A surface rich in acidic side chains is an awkward thing to bind. Its carboxylates are comfortable in water, and a binder that covers them has to make up for the water it displaces. The site here, on a methylated-DNA-protein-cysteine methyltransferase-like protein from Gammaproteobacteria, posed that problem, with several glutamates spread over a loop and the helix that follows it.

The target sequence: MDGGGARTPVTAKKFTDAARRREMLYAALAQVPAGKVVTYGQLAELAGLGRAARWVGTQLSNLPDDSRLPWHRVINQAGRLSVPEGSESWLEQCQRLRCEGVQVSNGRVSLPRYRWQP

The starting binder, a 125-residue nanobody: QVQLQESGGGLVQAGGSLRLSCAASGGPISKYGMGWFRQAPGKEREFVAASLRGLGVTYYADSVRGRFTISRDNAKNTVYLEMNSLKPEDTAVYYCAALANRKSTVSEPENYDFWGQGTQVTVSS

Residues are numbered sequentially along each chain, without an antibody numbering scheme. All structures and binding effects here were computed, and only experiments could confirm them.

In the starting model, the binder's CDR2 lay against the target helix carrying E88, L91, E92 and Q95, while CDR3 followed the loop from P84 to G86. The binder's R53 formed a salt bridge with E88, and its R102 with D65, E88 and E92. Each mutant was made from the working design, the best one so far, and compared with it.

## Y59E

Next to the starting design, Y59E was predicted to bind equally well. The CDR2 tyrosine had rested against the target's L91, and glutamate kept that contact, presumably through its methylene groups. The binder's T105 also gained a hydrogen bond to the target's E85 backbone, without evident benefit. Tyrosine stayed.

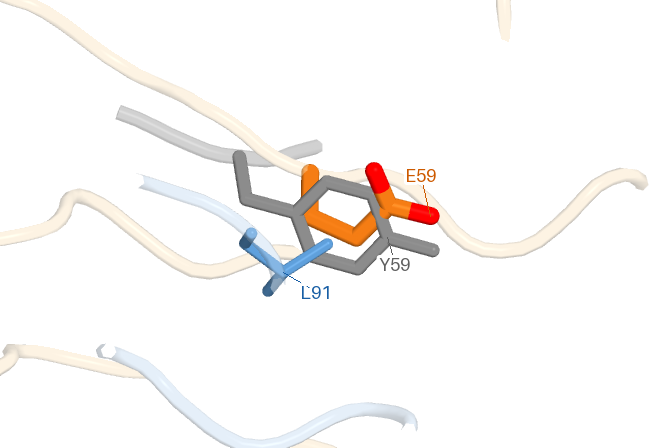
Y59E beside target L91, with the old side chain in gray, the new one in orange and target residues in blue. Here and below, any dashes link polar atoms that lie close in one sampled model; a bond that most other predictions lack is treated as absent in the text.

## S104N

The modelled interface of S104N was likely as good as the working design's. Serine and asparagine at this CDR3 position both only grazed the target's G86, S87 and E88, so the longer polar group found no new partner. The mutation was dropped.

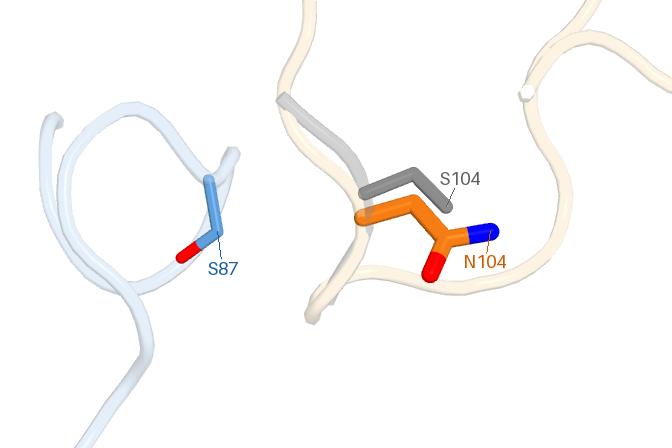
S104N near target S87.

## G54A

G54A seemed to enhance predicted affinity. The CDR2 glycine had made no lasting contact, whereas alanine's methyl group reached the target's E92. The binder's L55 lost touch with the target's R96, but filling a small gap beside the helix apparently mattered more. Alanine may also have stiffened the loop. G54A joined the working design.

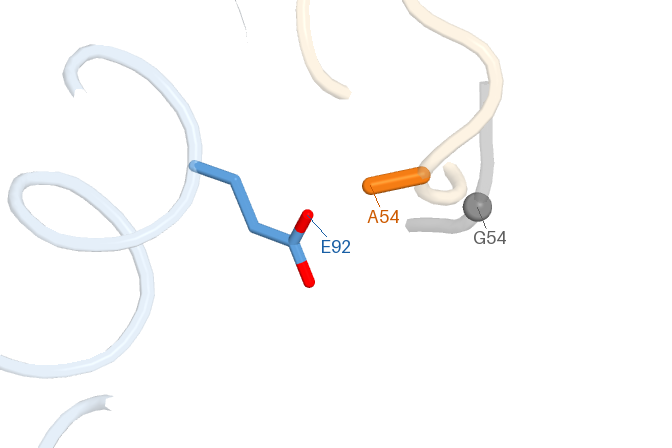
G54A and target E92, with the old binder laid onto the new pose.

## T105R

Our calculations indicated that T105R favored complex formation. Threonine in CDR3 had lain against the target's G86. Arginine kept that contact and added a hydrogen bond to the E85 backbone. That bond had brought no gain when it appeared in Y59E, so a long, positive side chain near an acidic loop may have been the greater advantage. The mutation was kept.

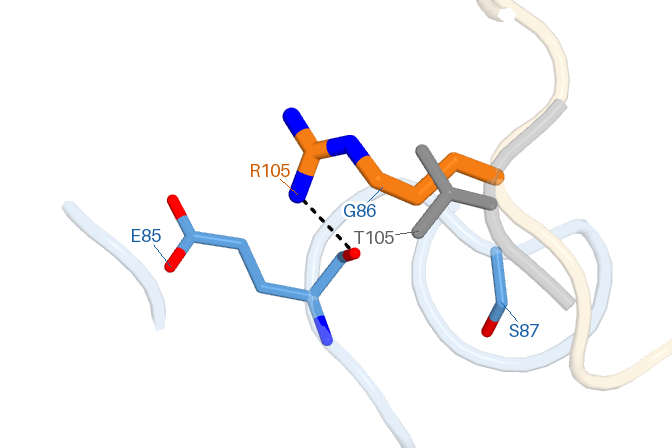
T105R alongside target E85, G86 and S87.

## K103W

K103W was predicted to bind worse than the working design. The CDR3 lysine had touched the target's P84 and S89, and tryptophan added V83. Next door, the binder's R102 gained a hydrogen bond to S89 but lost its salt bridge to E88. The contacts did not clearly explain the decline, though the indole may have been too bulky. Lysine stayed.

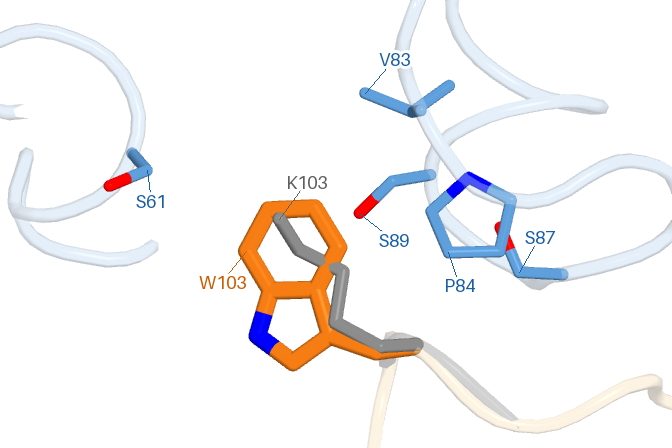
K103W among target S61, V83, P84, S87 and S89.

## S104I

In the model, S104I probably matched the working design. Like serine, isoleucine merely brushed the target's G86, S87 and E88, so its greasy surface found little to cover. The binder's R105 lost its hydrogen bond to the E85 backbone at no apparent cost. The mutation was set aside.

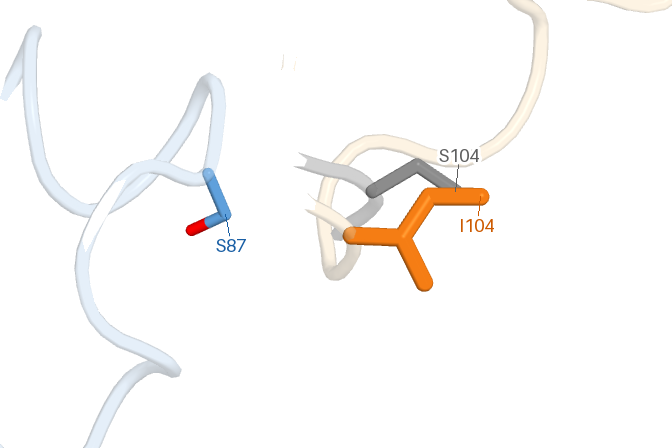
S104I near target S87.

## V106A

V106A appeared to diminish predicted affinity sharply. The CDR3 valine had shared a backbone hydrogen bond with the target's G86 while its side chain nestled against E88 and L91. Alanine preserved the bond but lost both side-chain contacts, suggesting that valine's two methyl groups supplied important nonpolar packing. Valine remained.

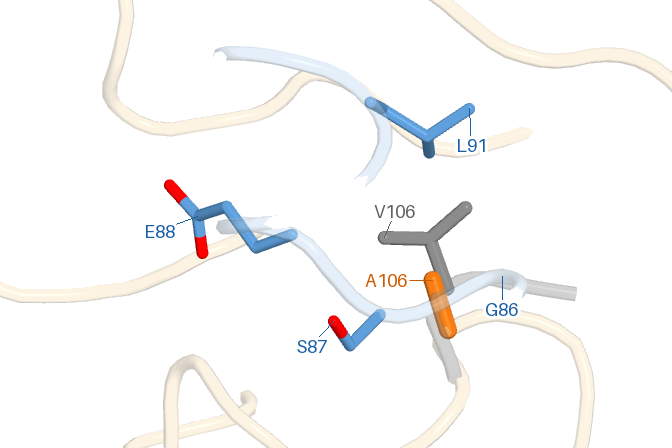
V106A facing target G86, S87, E88 and L91.

## L52F

The calculations found L52F neutral toward complex formation. Leucine and phenylalanine at this CDR2 position both lay against the target's E88 and L91. Elsewhere, the binder's V57 gained contact with E92 and its V106 with S87, while its R53 stopped packing against E88. Either hydrophobic side chain seemed adequate, and leucine stayed.

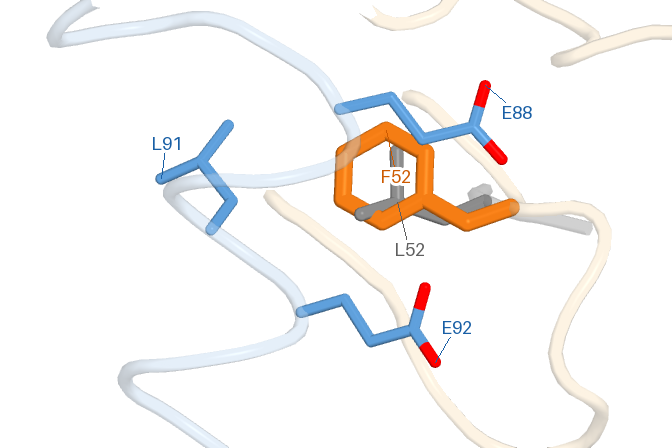
L52F against target E88, L91 and E92.

## R105Y

Compared with the working design, R105Y was expected to bind far worse. Tyrosine lay against the target's E85 and G86 but gave up arginine's charge and its hydrogen bond to the E85 backbone. The binder's R102 also lost its packing and salt bridge with E88. New links from binder R53 to target D65, and from the binder's S104 backbone to that of E88, did not compensate. A rigid, neutral ring may suit this acidic loop poorly, and arginine was retained.

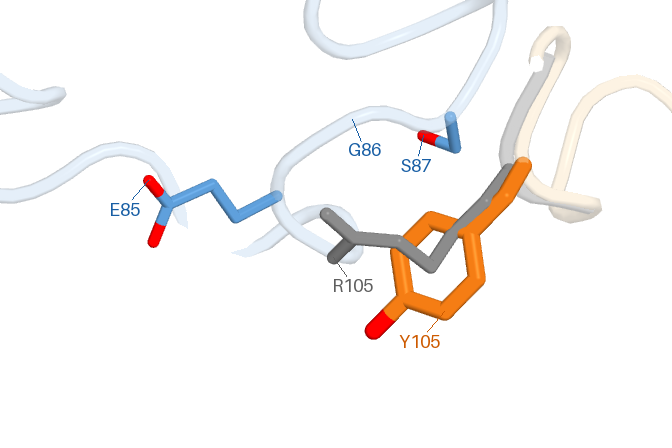
R105Y alongside target E85, G86 and S87.

## T58N

The computed interface for T58N was likely on a par with the working design's. This CDR2 threonine had only skimmed the target's Q95, and asparagine made no persistent contact, so little seemed to be at stake. Threonine stayed.

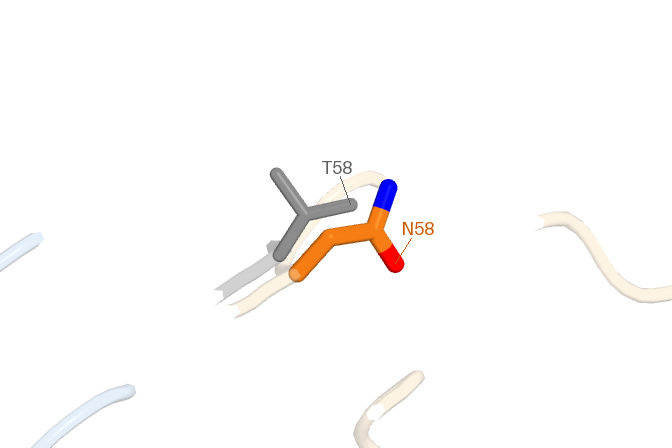
T58N, with no target residue close enough to be drawn.

## Y59G

Y59G seemed to weaken predicted binding. Removing the side chain abolished this position's contact with the target's L91, and although the binder's V57 picked up that leucine, it did not make good the loss. Since glutamate had been tolerated, the position apparently needed enough length to reach L91, with or without a ring. Tyrosine was kept.

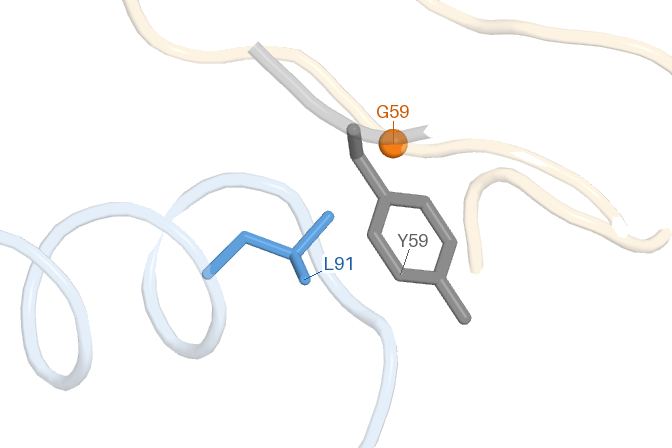
Y59G beside target L91.

## K103F

According to the calculations, K103F favored the complex. Phenylalanine kept lysine's contacts with the target's P84 and S89 and added V83. The binder's R53 gained a salt bridge to D65, while its R102 lost the one to E88. Tryptophan had touched the same residues and cost the same bridge, so the smaller ring may simply have fitted this nonpolar patch better. K103F was carried forward.

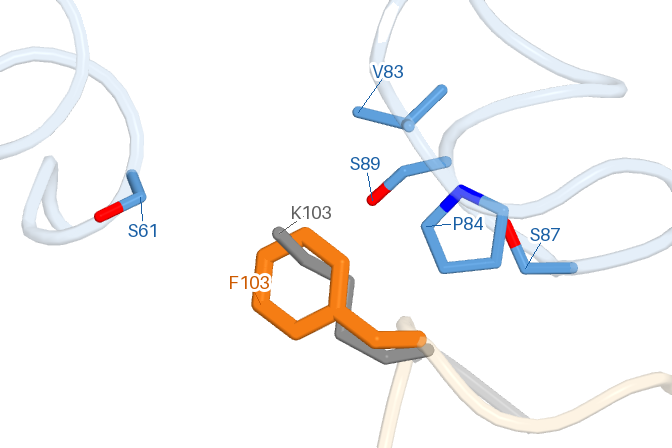
K103F among target S61, V83, P84, S87 and S89.

## V57I

Next to the working design, V57I was predicted to bind better. The CDR2 valine had been touching the target's Q95, and isoleucine, one carbon larger, spanned both Q95 and E92. The binder's F103 also reached the target's S61, while its G56 lost a backbone hydrogen bond to Q95. Broader coverage of the helix plausibly outweighed that loss, and the mutation was adopted.

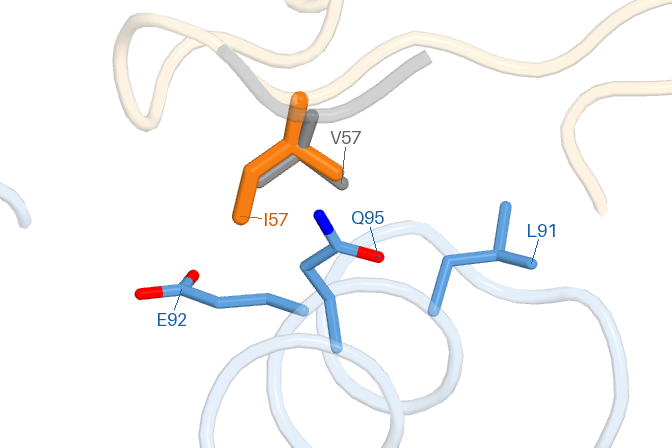
V57I by target L91, E92 and Q95.

## S104A

The modelled S104A interface was likely no better or worse than the working design's. Alanine made the same glancing approach to the target's G86, S87 and E88 as serine, so the hydroxyl appeared dispensable. Serine stayed.

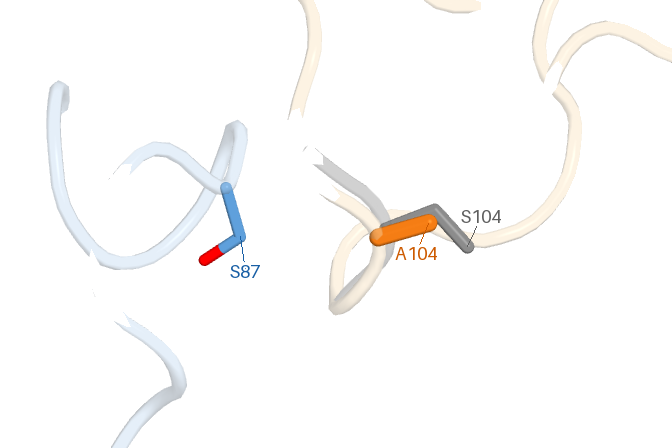
S104A near target S87.

## G33R

G33R appeared to reduce predicted affinity greatly. The backbone of this CDR1 glycine had hydrogen-bonded to the target's E88. Arginine formed salt bridges with D65 and E92 and a hydrogen bond to S89, but the pose shifted. The binder's S30 gained contacts with the target's D66, while its L52 left L91 and its R53 lost both the D65 salt bridge and the backbone bond to E88. The new charge pairs seemingly came at the expense of the established fit, and the mutation was rejected.

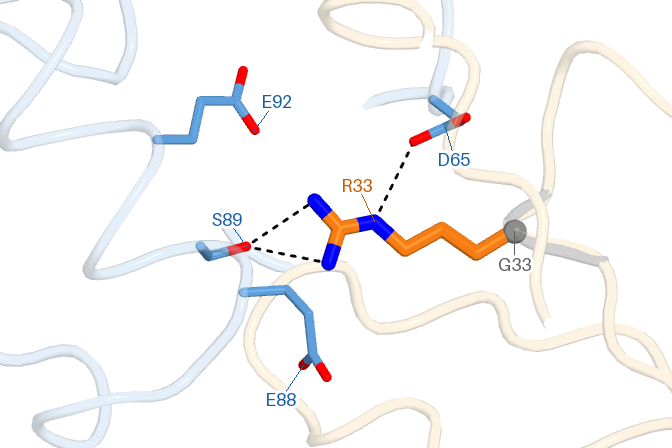
G33R with target D65, E88, S89 and E92, the old binder laid onto the new pose.

## R53S

Our calculations indicated that R53S strongly disfavored complex formation. The CDR2 arginine had packed against and formed salt bridges with the target's D65 and E88, while its backbone hydrogen-bonded to E88. With serine, the binder could not be placed reliably, so no new contacts could be read. A short, neutral side chain presumably could not hold the two carboxylates. Arginine stayed.

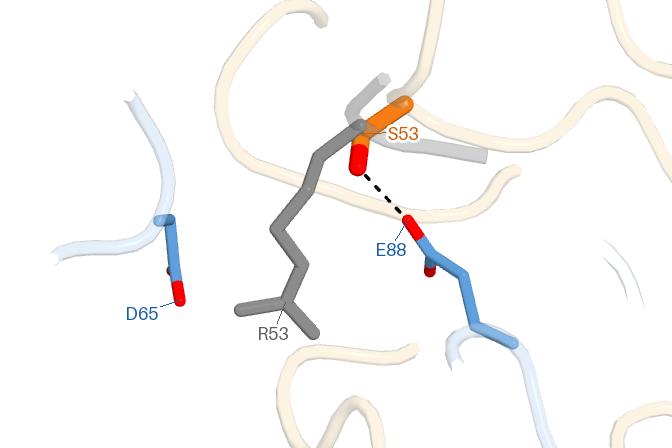
R53S near target D65 and E88.

## G33L

Relative to the working design, G33L was expected to bind better. In place of glycine's backbone hydrogen bond, leucine packed against the target's E88, and the binder's V106 gained contact with S87. Unlike arginine, this shorter, uncharged side chain apparently filled space in CDR1 without displacing the binder. It entered the working design.

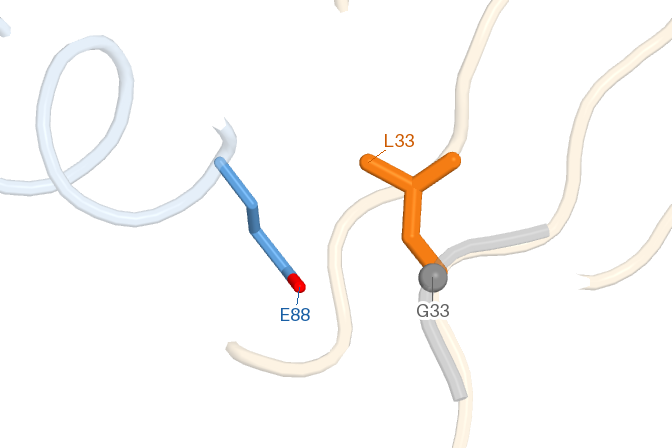
G33L against target E88.

## R53W

The predicted interface for R53W was likely far worse than the working design's. Tryptophan offered bulk but no charge to replace arginine's salt bridges with the target's D65 and E88, and no dependable binding pose emerged. Together with R53S, this suggested that the position needed positive charge on a long side chain. Arginine was retained.

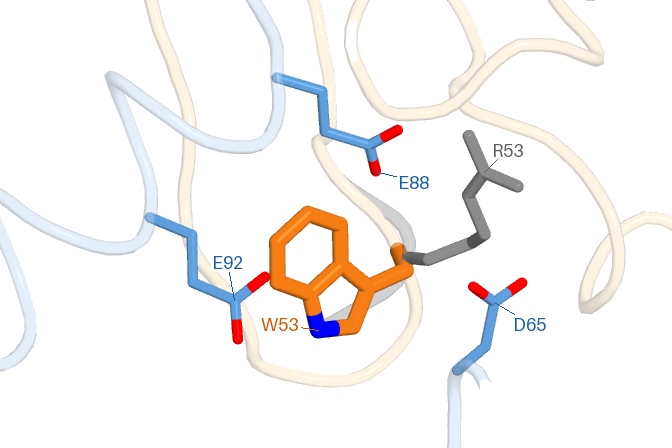
R53W with target D65, E88 and E92, the variant laid onto the earlier design's pose.

## What the predictions favor

The best design, G33L/G54A/V57I/K103F/T105R, had a confidently modelled interface and was predicted to bind far better than the starting nanobody.

Its sequence: QVQLQESGGGLVQAGGSLRLSCAASGGPISKYLMGWFRQAPGKEREFVAASLRALGITYYADSVRGRFTISRDNAKNTVYLEMNSLKPEDTAVYYCAALANRFSRVSEPENYDFWGQGTQVTVSS

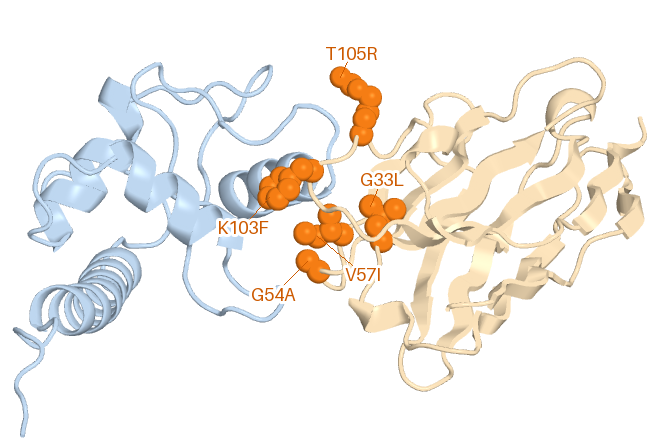
The whole final complex, with the target pale blue, the binder pale orange and the side chains that differ from the start as orange spheres.

The predictions favor well-placed arginines opposite this target's acidic residues. Binder R53 bridged D65 and E88, and neither replacement was tolerated. R102 bridged D65 and E92 and paired its backbone with E88 and S89, though it was never mutated. Arginine also did best at position 105, by the target's G86, even though its hydrogen bond to E85 was absent from the final model.

Around those charges, the models favor closely fitted nonpolar side chains, since even glutamate offers carbon to pack against. On the binder, that meant L33 against E88, valine at 106 and leucine or phenylalanine at 52 against E88 and L91, A54 and I57 along the helix at E92, and F103 over V83 and P84. Position 59 needed a side chain that reached L91, while 58 and 104 were indifferent to the changes tried.

The calculations argue against trimming binder positions 59 and 106, placing tryptophan at 103 or tyrosine at 105, and giving up R53. They also warn against adding positive charge just because the target is acidic: arginine at 33 made new salt bridges, yet shifted the pose and was predicted to bind far worse.